The target was an acetyltransferase from Phyllobacteriaceae, annotated as a ribosomal protein N-acetylase.

Target sequence: MTDETVLETPRLLLRTWRDTDLDDLVWLHSQVQASRYLSITGQPWTRDEAAGRMRGWAEEYRLHGITKLKLQRREDARFVGRAGFSMFAATGQFELGYAIAPQFWGNGYATEIAAALANFFFDRRIGDHFIAFAHVDNATSLNVLEKIGMRFQHTGPMNGLEAHVYTMRSTDPRKR

Starting binder sequence: MKIEDLTDEEKKIFLKYAVEVLEKVKDGARKELKKAFEAGSEALLAYTIMQIAENIYNNTIYEFNKEMKKRAKQ

Backbone model:
Amino acid sequence: MTDETVLETPRLLLRTWRDTDLDDLVWLHSQVQASRYLSITGQPWTRDEAAGRMRGWAEEYRLHGITKLKLQRREDARFVGRAGFSMFAATGQFELGYAIAPQFWGNGYATEIAAALANFFFDRRIGDHFIAFAHVDNATSLNVLEKIGMRFQHTGPMNGLEAHVYTMRSTDPRKR
Amino acid sequence: MKIEDLTDEEKKIFLKYAVEVLEKVKDGARKELKKAFEAGSEALLAYTIMQIAENIYNNTIYEFNKEMKKRAKQ
């Protein structure tokens, strides 16, 4: 897959994955703070799990023009995390997700990229709505969803996690 | 959790929730599997199958654990 920038913000780049990025993705999802709320056990991804997701995301990108992508800081090209949309297969809805490496927390990067992604999604007419969810105890992630203007929908199990589920529709107001 | 550690009653409860979770997701799962197959990508199909399987298993564990907590209070 050709390395390309899909979306830019003032401080961040969303780029397609290269095979050599697998180590960074494994590292990101091995951080206890980053993985704590991402699975029913709070356990890190195995290398095989990360590789499978990266391959699946590459195909989603080919089909939809968006997926969960590599997030870099513009000024120094440092790996910041991953963000984007993927199909949540159980419901057939696009799902906004992000994971920011712990050393970059507190800079507003998640809000910055999530807001830009919401605009990208509707401006490119990818779909008429998307969902996001976070563990009920993950106040930081839940605040991001509210800041970008998503609306609370319900609380329940999302892939085994007790989560607050949010939605945004093409007709909803957005913060540009 | 290890299924081998469950009693026969607990296994019946687990199976009940596995079936209920499957029924809730089957229409969405069928649609996404069909799309992945029609795209002609083995990587996407494998990813989609894995995602569906993980969802069913993890939500079943969630419902099972919730039920076991409820029964422990009785």

All structures and outcomes described here were computed from models of the binding interface, and none were measured.

The first mutant changed E to L at position 32 and was predicted to bind about as tightly as the starting design. In the binder's first helix, E32 had rested against the target's M87, A89 and G92, and leucine covered the same largely nonpolar patch. Nearby, binder A29 gained a backbone-to-backbone hydrogen bond with target A89, and binder K31 met target G92 and bonded to its backbone. Binder I52, however, drew away from target A89. These shifts brought no net gain, so the starting design remained the current lead.

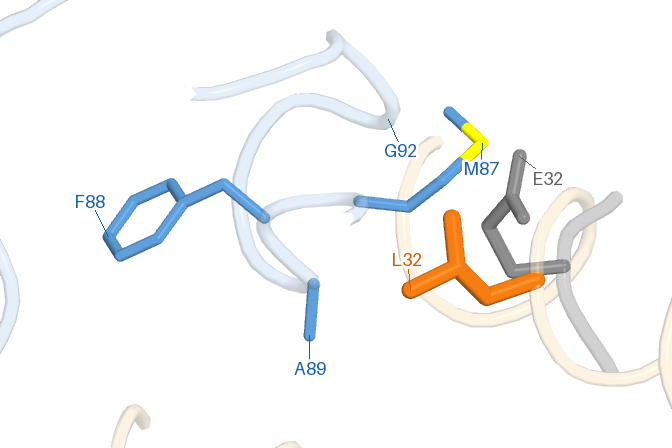
E to L at binder position 32 beside target M87, F88, A89 and G92, with the old side chain in gray, the new one in orange and the target's residues in blue. The close-ups each come from a single predicted structure, whose polar contacts are dashed; the text follows the consensus of the predictions, so the two can differ.

The next mutant combined Y to F at position 47 with Y to N at position 62, and the modelled interface deteriorated sharply. Both tyrosines belonged to the binder's second helix. Y47 had lain across target R53 and G56 while hydrogen bonding to W57. Binder Y62 had covered target P157, G160 and E162, with a hydrogen bond to the last of these. Phenylalanine keeps the ring but lacks the hydroxyl, whereas asparagine gives up the ring altogether. The mutant could not be placed reliably on the target, so its contacts were unknown and neither mutation could be singled out. Both were dropped.

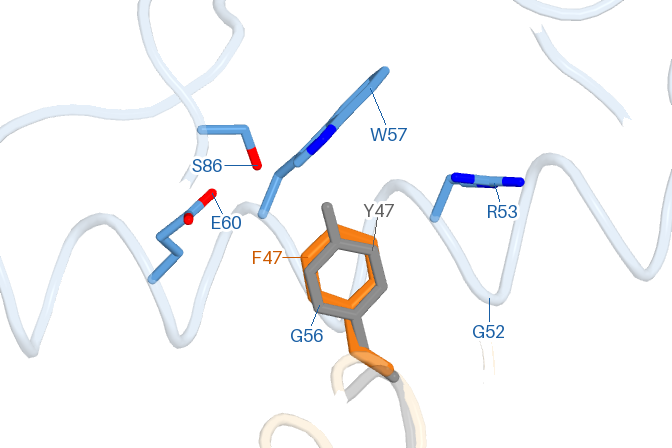
Y to F at binder position 47, with target G52, R53, G56, W57, E60 and S86.

Changing V to I at position 25 left predicted binding essentially unchanged. This first-helix valine leaned on A90 in a target loop, and isoleucine did the same. The extra carbon found no new partner, and the current lead kept its valine.

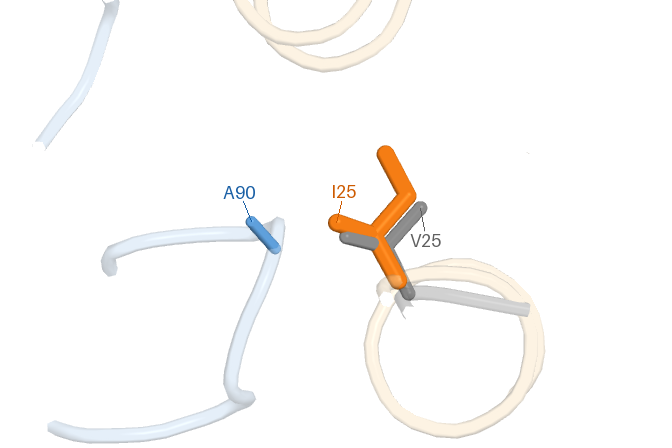
V to I at binder position 25, next to target A90.

With I to L at position 61, the modelled interface also held steady. Either side chain, projecting from the second helix, made a hydrophobic contact with I40 in a target loop. The two are equal in size and differ in branching, which this contact seemed to tolerate. The mutation was not kept.

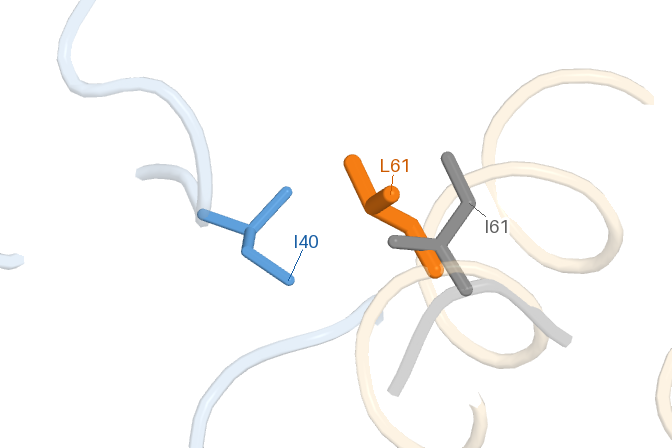
I to L at binder position 61, next to target I40.

A mutant with E to Y at position 63 was predicted to bind more tightly. The glutamate, in the second helix, had only grazed target P157, whereas the tyrosine settled against it. Aromatic rings often stack well on proline, and replacing a charged group with a broad, flat surface probably made better use of this spot. This mutant became the current lead.

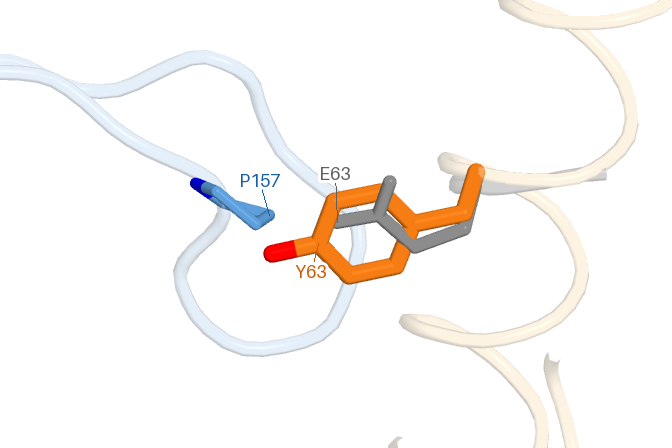
E to Y at binder position 63, next to target P157.

On that background, L to V at position 44 weakened predicted binding. The leucine, early in the second helix, had pressed against E59 in a target helix. Valine kept that contact and also touched target L63, but there were losses elsewhere. Binder Y47 no longer lay against target W57, binder M50 left target R53, and binder Y62 lost its hydrogen bond to target E162. The shorter, beta-branched side chain may have altered how the whole helix sat on the target. Leucine was retained.

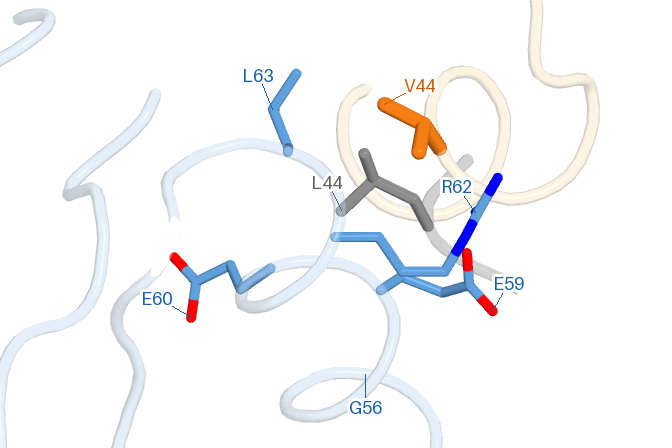
L to V at binder position 44, with target G56, E59, E60, R62 and L63.

The mutation V to I at position 25 was then tried on the current lead, which now carried Y63, and it made no appreciable difference to the modelled interface. Isoleucine again took over the valine's contact with target A90, while binder A43 lost touch with target R55. The current lead was unchanged.

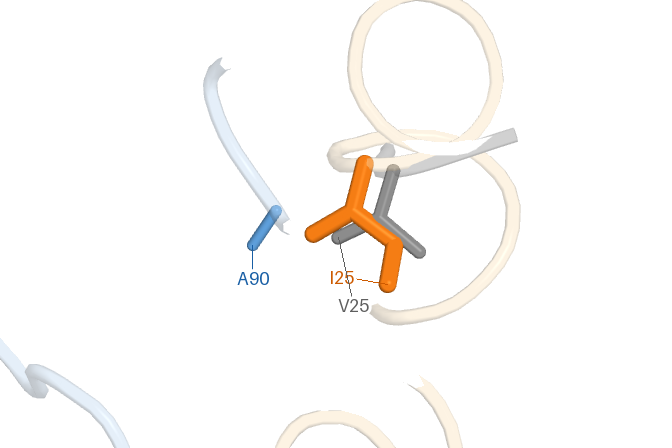
V to I at binder position 25, with target A90.

After N to M at position 59, the binder was predicted to hold the target about as well as before. From the second helix, the asparagine had hydrogen bonded to the backbone of target N159 and G160. Methionine gave up those bonds and lay against target P157 and N159 instead. Binder V25 and N55 also parted from target A90, as did binder I52 from target A89. Nonpolar contact with the loop apparently made up for what was lost, but offered nothing more, and the asparagine stayed.

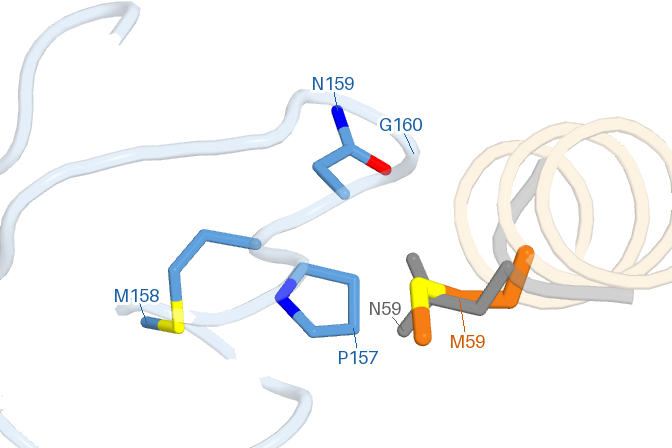
N to M at binder position 59, with target P157, M158, N159 and G160.

Pairing E to R at position 32 with Y to E at position 47 gave a mutant that was predicted to bind more weakly. Binder R32 formed a salt bridge with target E60 and a hydrogen bond to the backbone of M87, staying against M87 and A89 but leaving G92. Binder E47 formed a salt bridge with target R53, at the cost of the tyrosine's contact with G56 and W57 and its hydrogen bond to W57.

Elsewhere, binder K35 reached target M87 and binder L44 reached target E60. Binder A43 and M50 came away from target R55 and R53, respectively, and binder Q51 lost its bond to the target M87 backbone. The new charge pairs may have been poor compensation for the missing ring, though the two mutations were not tested separately. Neither was carried forward.

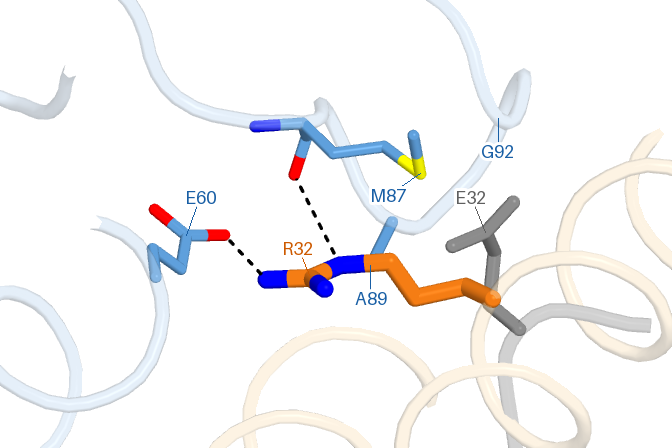
E to R at binder position 32, with target E60, M87, A89 and G92.

When V to I at position 25 was combined with E to L at position 32, the modelled interface improved. Binder I25 rested on target A90, and binder L32 on target M87, A89 and G92. As in the earlier L32 mutant, binder A29 bonded to the backbone of target A89, binder K31 met and bonded to target G92, and binder I52 eased away from target A89.

Each mutation had been neutral alone, although L32 had only been tried before Y63 was present. Together they may have seated the first helix more snugly on this target loop, but the contacts did not show why the combination did better. The double mutant became the current lead.

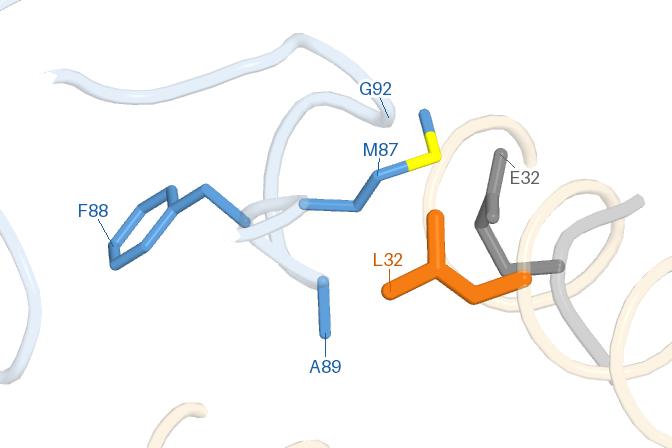
E to L at binder position 32, with target M87, F88, A89 and G92.

The mutant with I to L at position 52 was predicted to bind more weakly. In the current lead this second-helix isoleucine only brushed target A89, and leucine made fuller contact with it. The contacts therefore did not explain the decline. The different branching might have fitted less well within the binder itself, and isoleucine was kept.

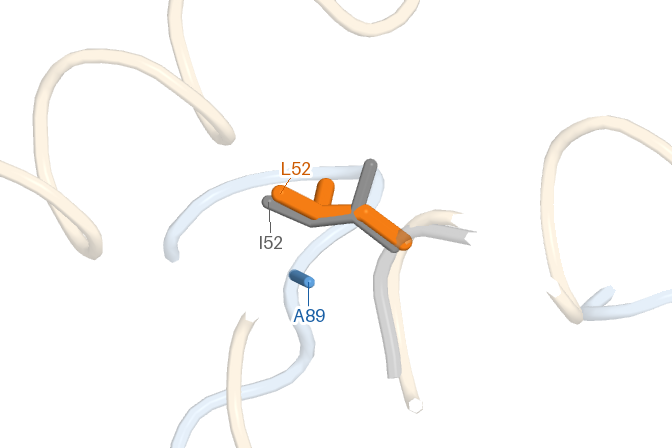
I to L at binder position 52, next to target A89.

Substituting L to Q at position 44 caused a large deterioration in the modelled interface. Glutamine touched target L63 but abandoned the leucine's contact with target E59, and binder S41 no longer rested against E59 either. Farther away, binder A29 and K31 lost their hydrogen bonds to the backbone of target A89 and G92. A polar amide was probably a poor replacement for a side chain lying along the carbon stem of E59. As with valine, the effects spread beyond the mutated site, suggesting that leucine's shape and nonpolar character helped position the binder. The mutation was discarded.

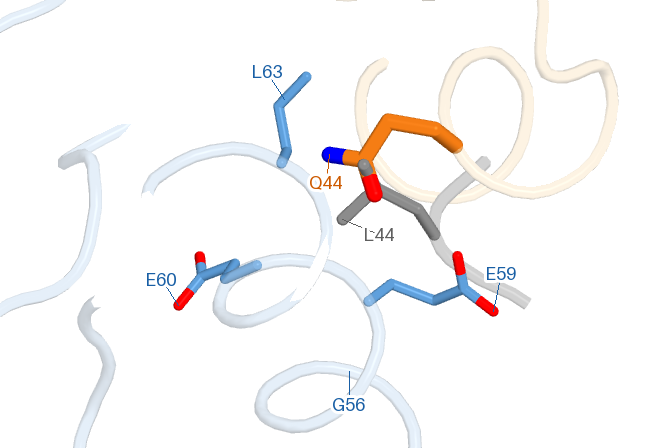
L to Q at binder position 44, with target G56, E59, E60 and L63.

With K to R at position 35, predicted binding became tighter. The first-helix lysine had touched only target M87. Arginine kept that contact and extended to a target helix, lying against E60 and L63, forming a salt bridge with E60 and hydrogen bonding to H64. Binder K31 also gained contact with target M87. Since both side chains are positive, the gain probably came from arginine's reach and its flat guanidinium group, which can bond to several partners at once. This mutant became the current lead.

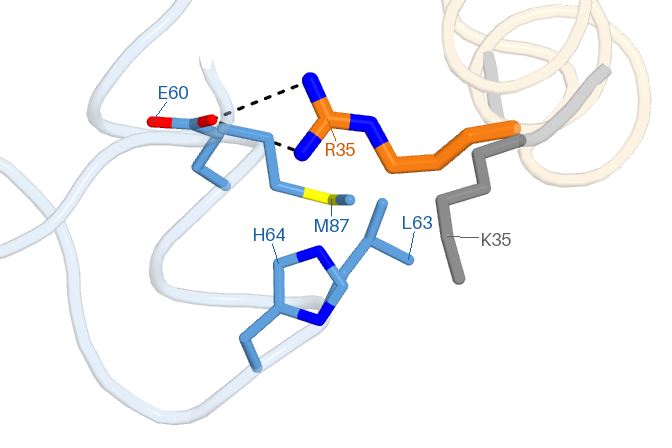
K to R at binder position 35, with target E60, L63, H64 and M87.

The modelled interface deteriorated with N to A at position 59. Alanine could not make the asparagine's hydrogen bonds to the backbone of target N159 and G160, and it scarcely reached G160. Binder N55 shifted away from target A90 and N159 toward F88. Methionine had lost the same bonds without a net penalty, so alanine's likely problem was that it was too small to offer contact in their place. The asparagine was retained.

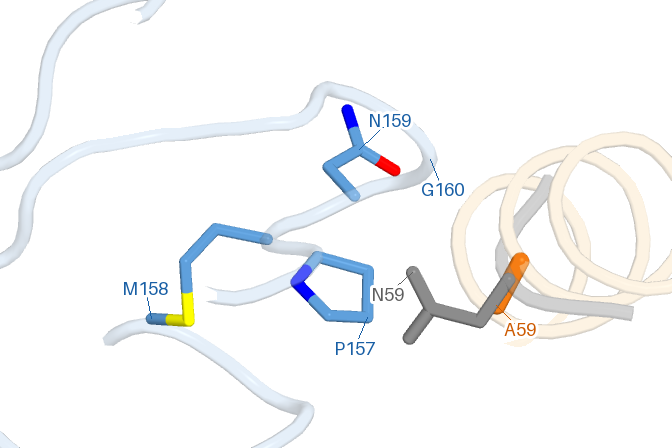
N to A at binder position 59, with target P157, M158, N159 and G160.

Changing N to L at position 65 had no clear effect on predicted binding. Neither side chain at this second-helix position made lasting contact with the target, so the added hydrophobic surface had nothing there to cover. The mutation was not kept.

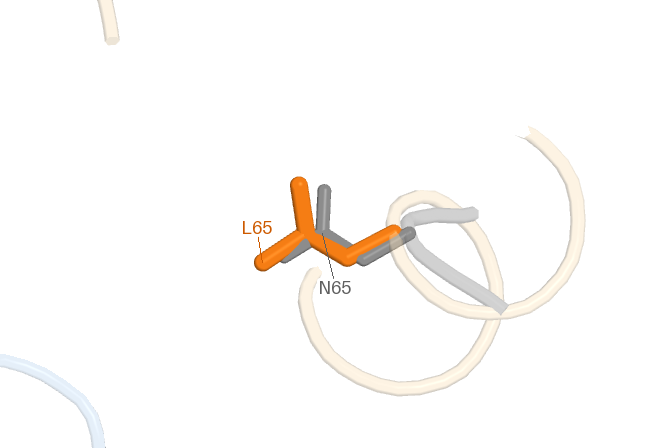
N to L at binder position 65, with no target residue close enough to be drawn.

The best design overall was the mutant that introduced R35. It carried V to I at position 25, E to L at position 32, K to R at position 35 and E to Y at position 63. Its interface was modelled with confidence, and it was predicted to bind much more tightly than the starting design.

Final binder sequence: MKIEDLTDEEKKIFLKYAVEVLEKIKDGARKLLKRAFEAGSEALLAYTIMQIAENIYNNTIYYFNKEMKKRAKQ

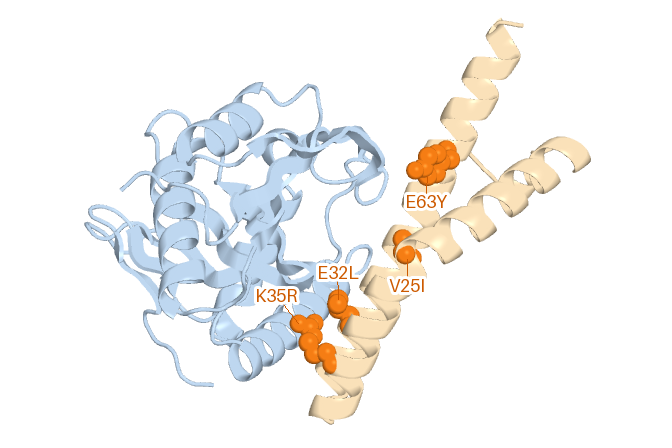
The whole final complex, with the target in pale blue, the binder in pale orange and the side chains that differ from the start as orange spheres.

Taken together, the predictions favored a binder that engaged the target's helix around R53 to H64, its stretch from M87 to G92 and its loop around N159. Against the helix, they favored leucine at binder position 44 beside target E59, and arginine at position 35 reaching target E60 and H64. Both mutants that replaced binder Y47, which covered target R53, G56 and W57, fared worse, although each carried a second mutation. Along target M87 to G92, the nonpolar binder pair I25 and L32 was favored, accompanied by backbone hydrogen bonding from binder A29 and K31.

At the N159 loop, the predictions favored tyrosine at binder position 63 against target P157, and a side chain at position 59 able either to bond to the loop's backbone or to lie against it. Binder Y62 also covered this loop, while position 61 accepted isoleucine or leucine against target I40. Binder Q51, E54 and N58 supplied further polar links to the target but were never varied. The changes to avoid, by these predictions, were valine or glutamine at binder position 44, alanine at 59, leucine at 52, and the pairs F47 with N62 and R32 with E47. Extra contacts or salt bridges did not ensure a better modelled interface, particularly when existing contacts were lost along the way.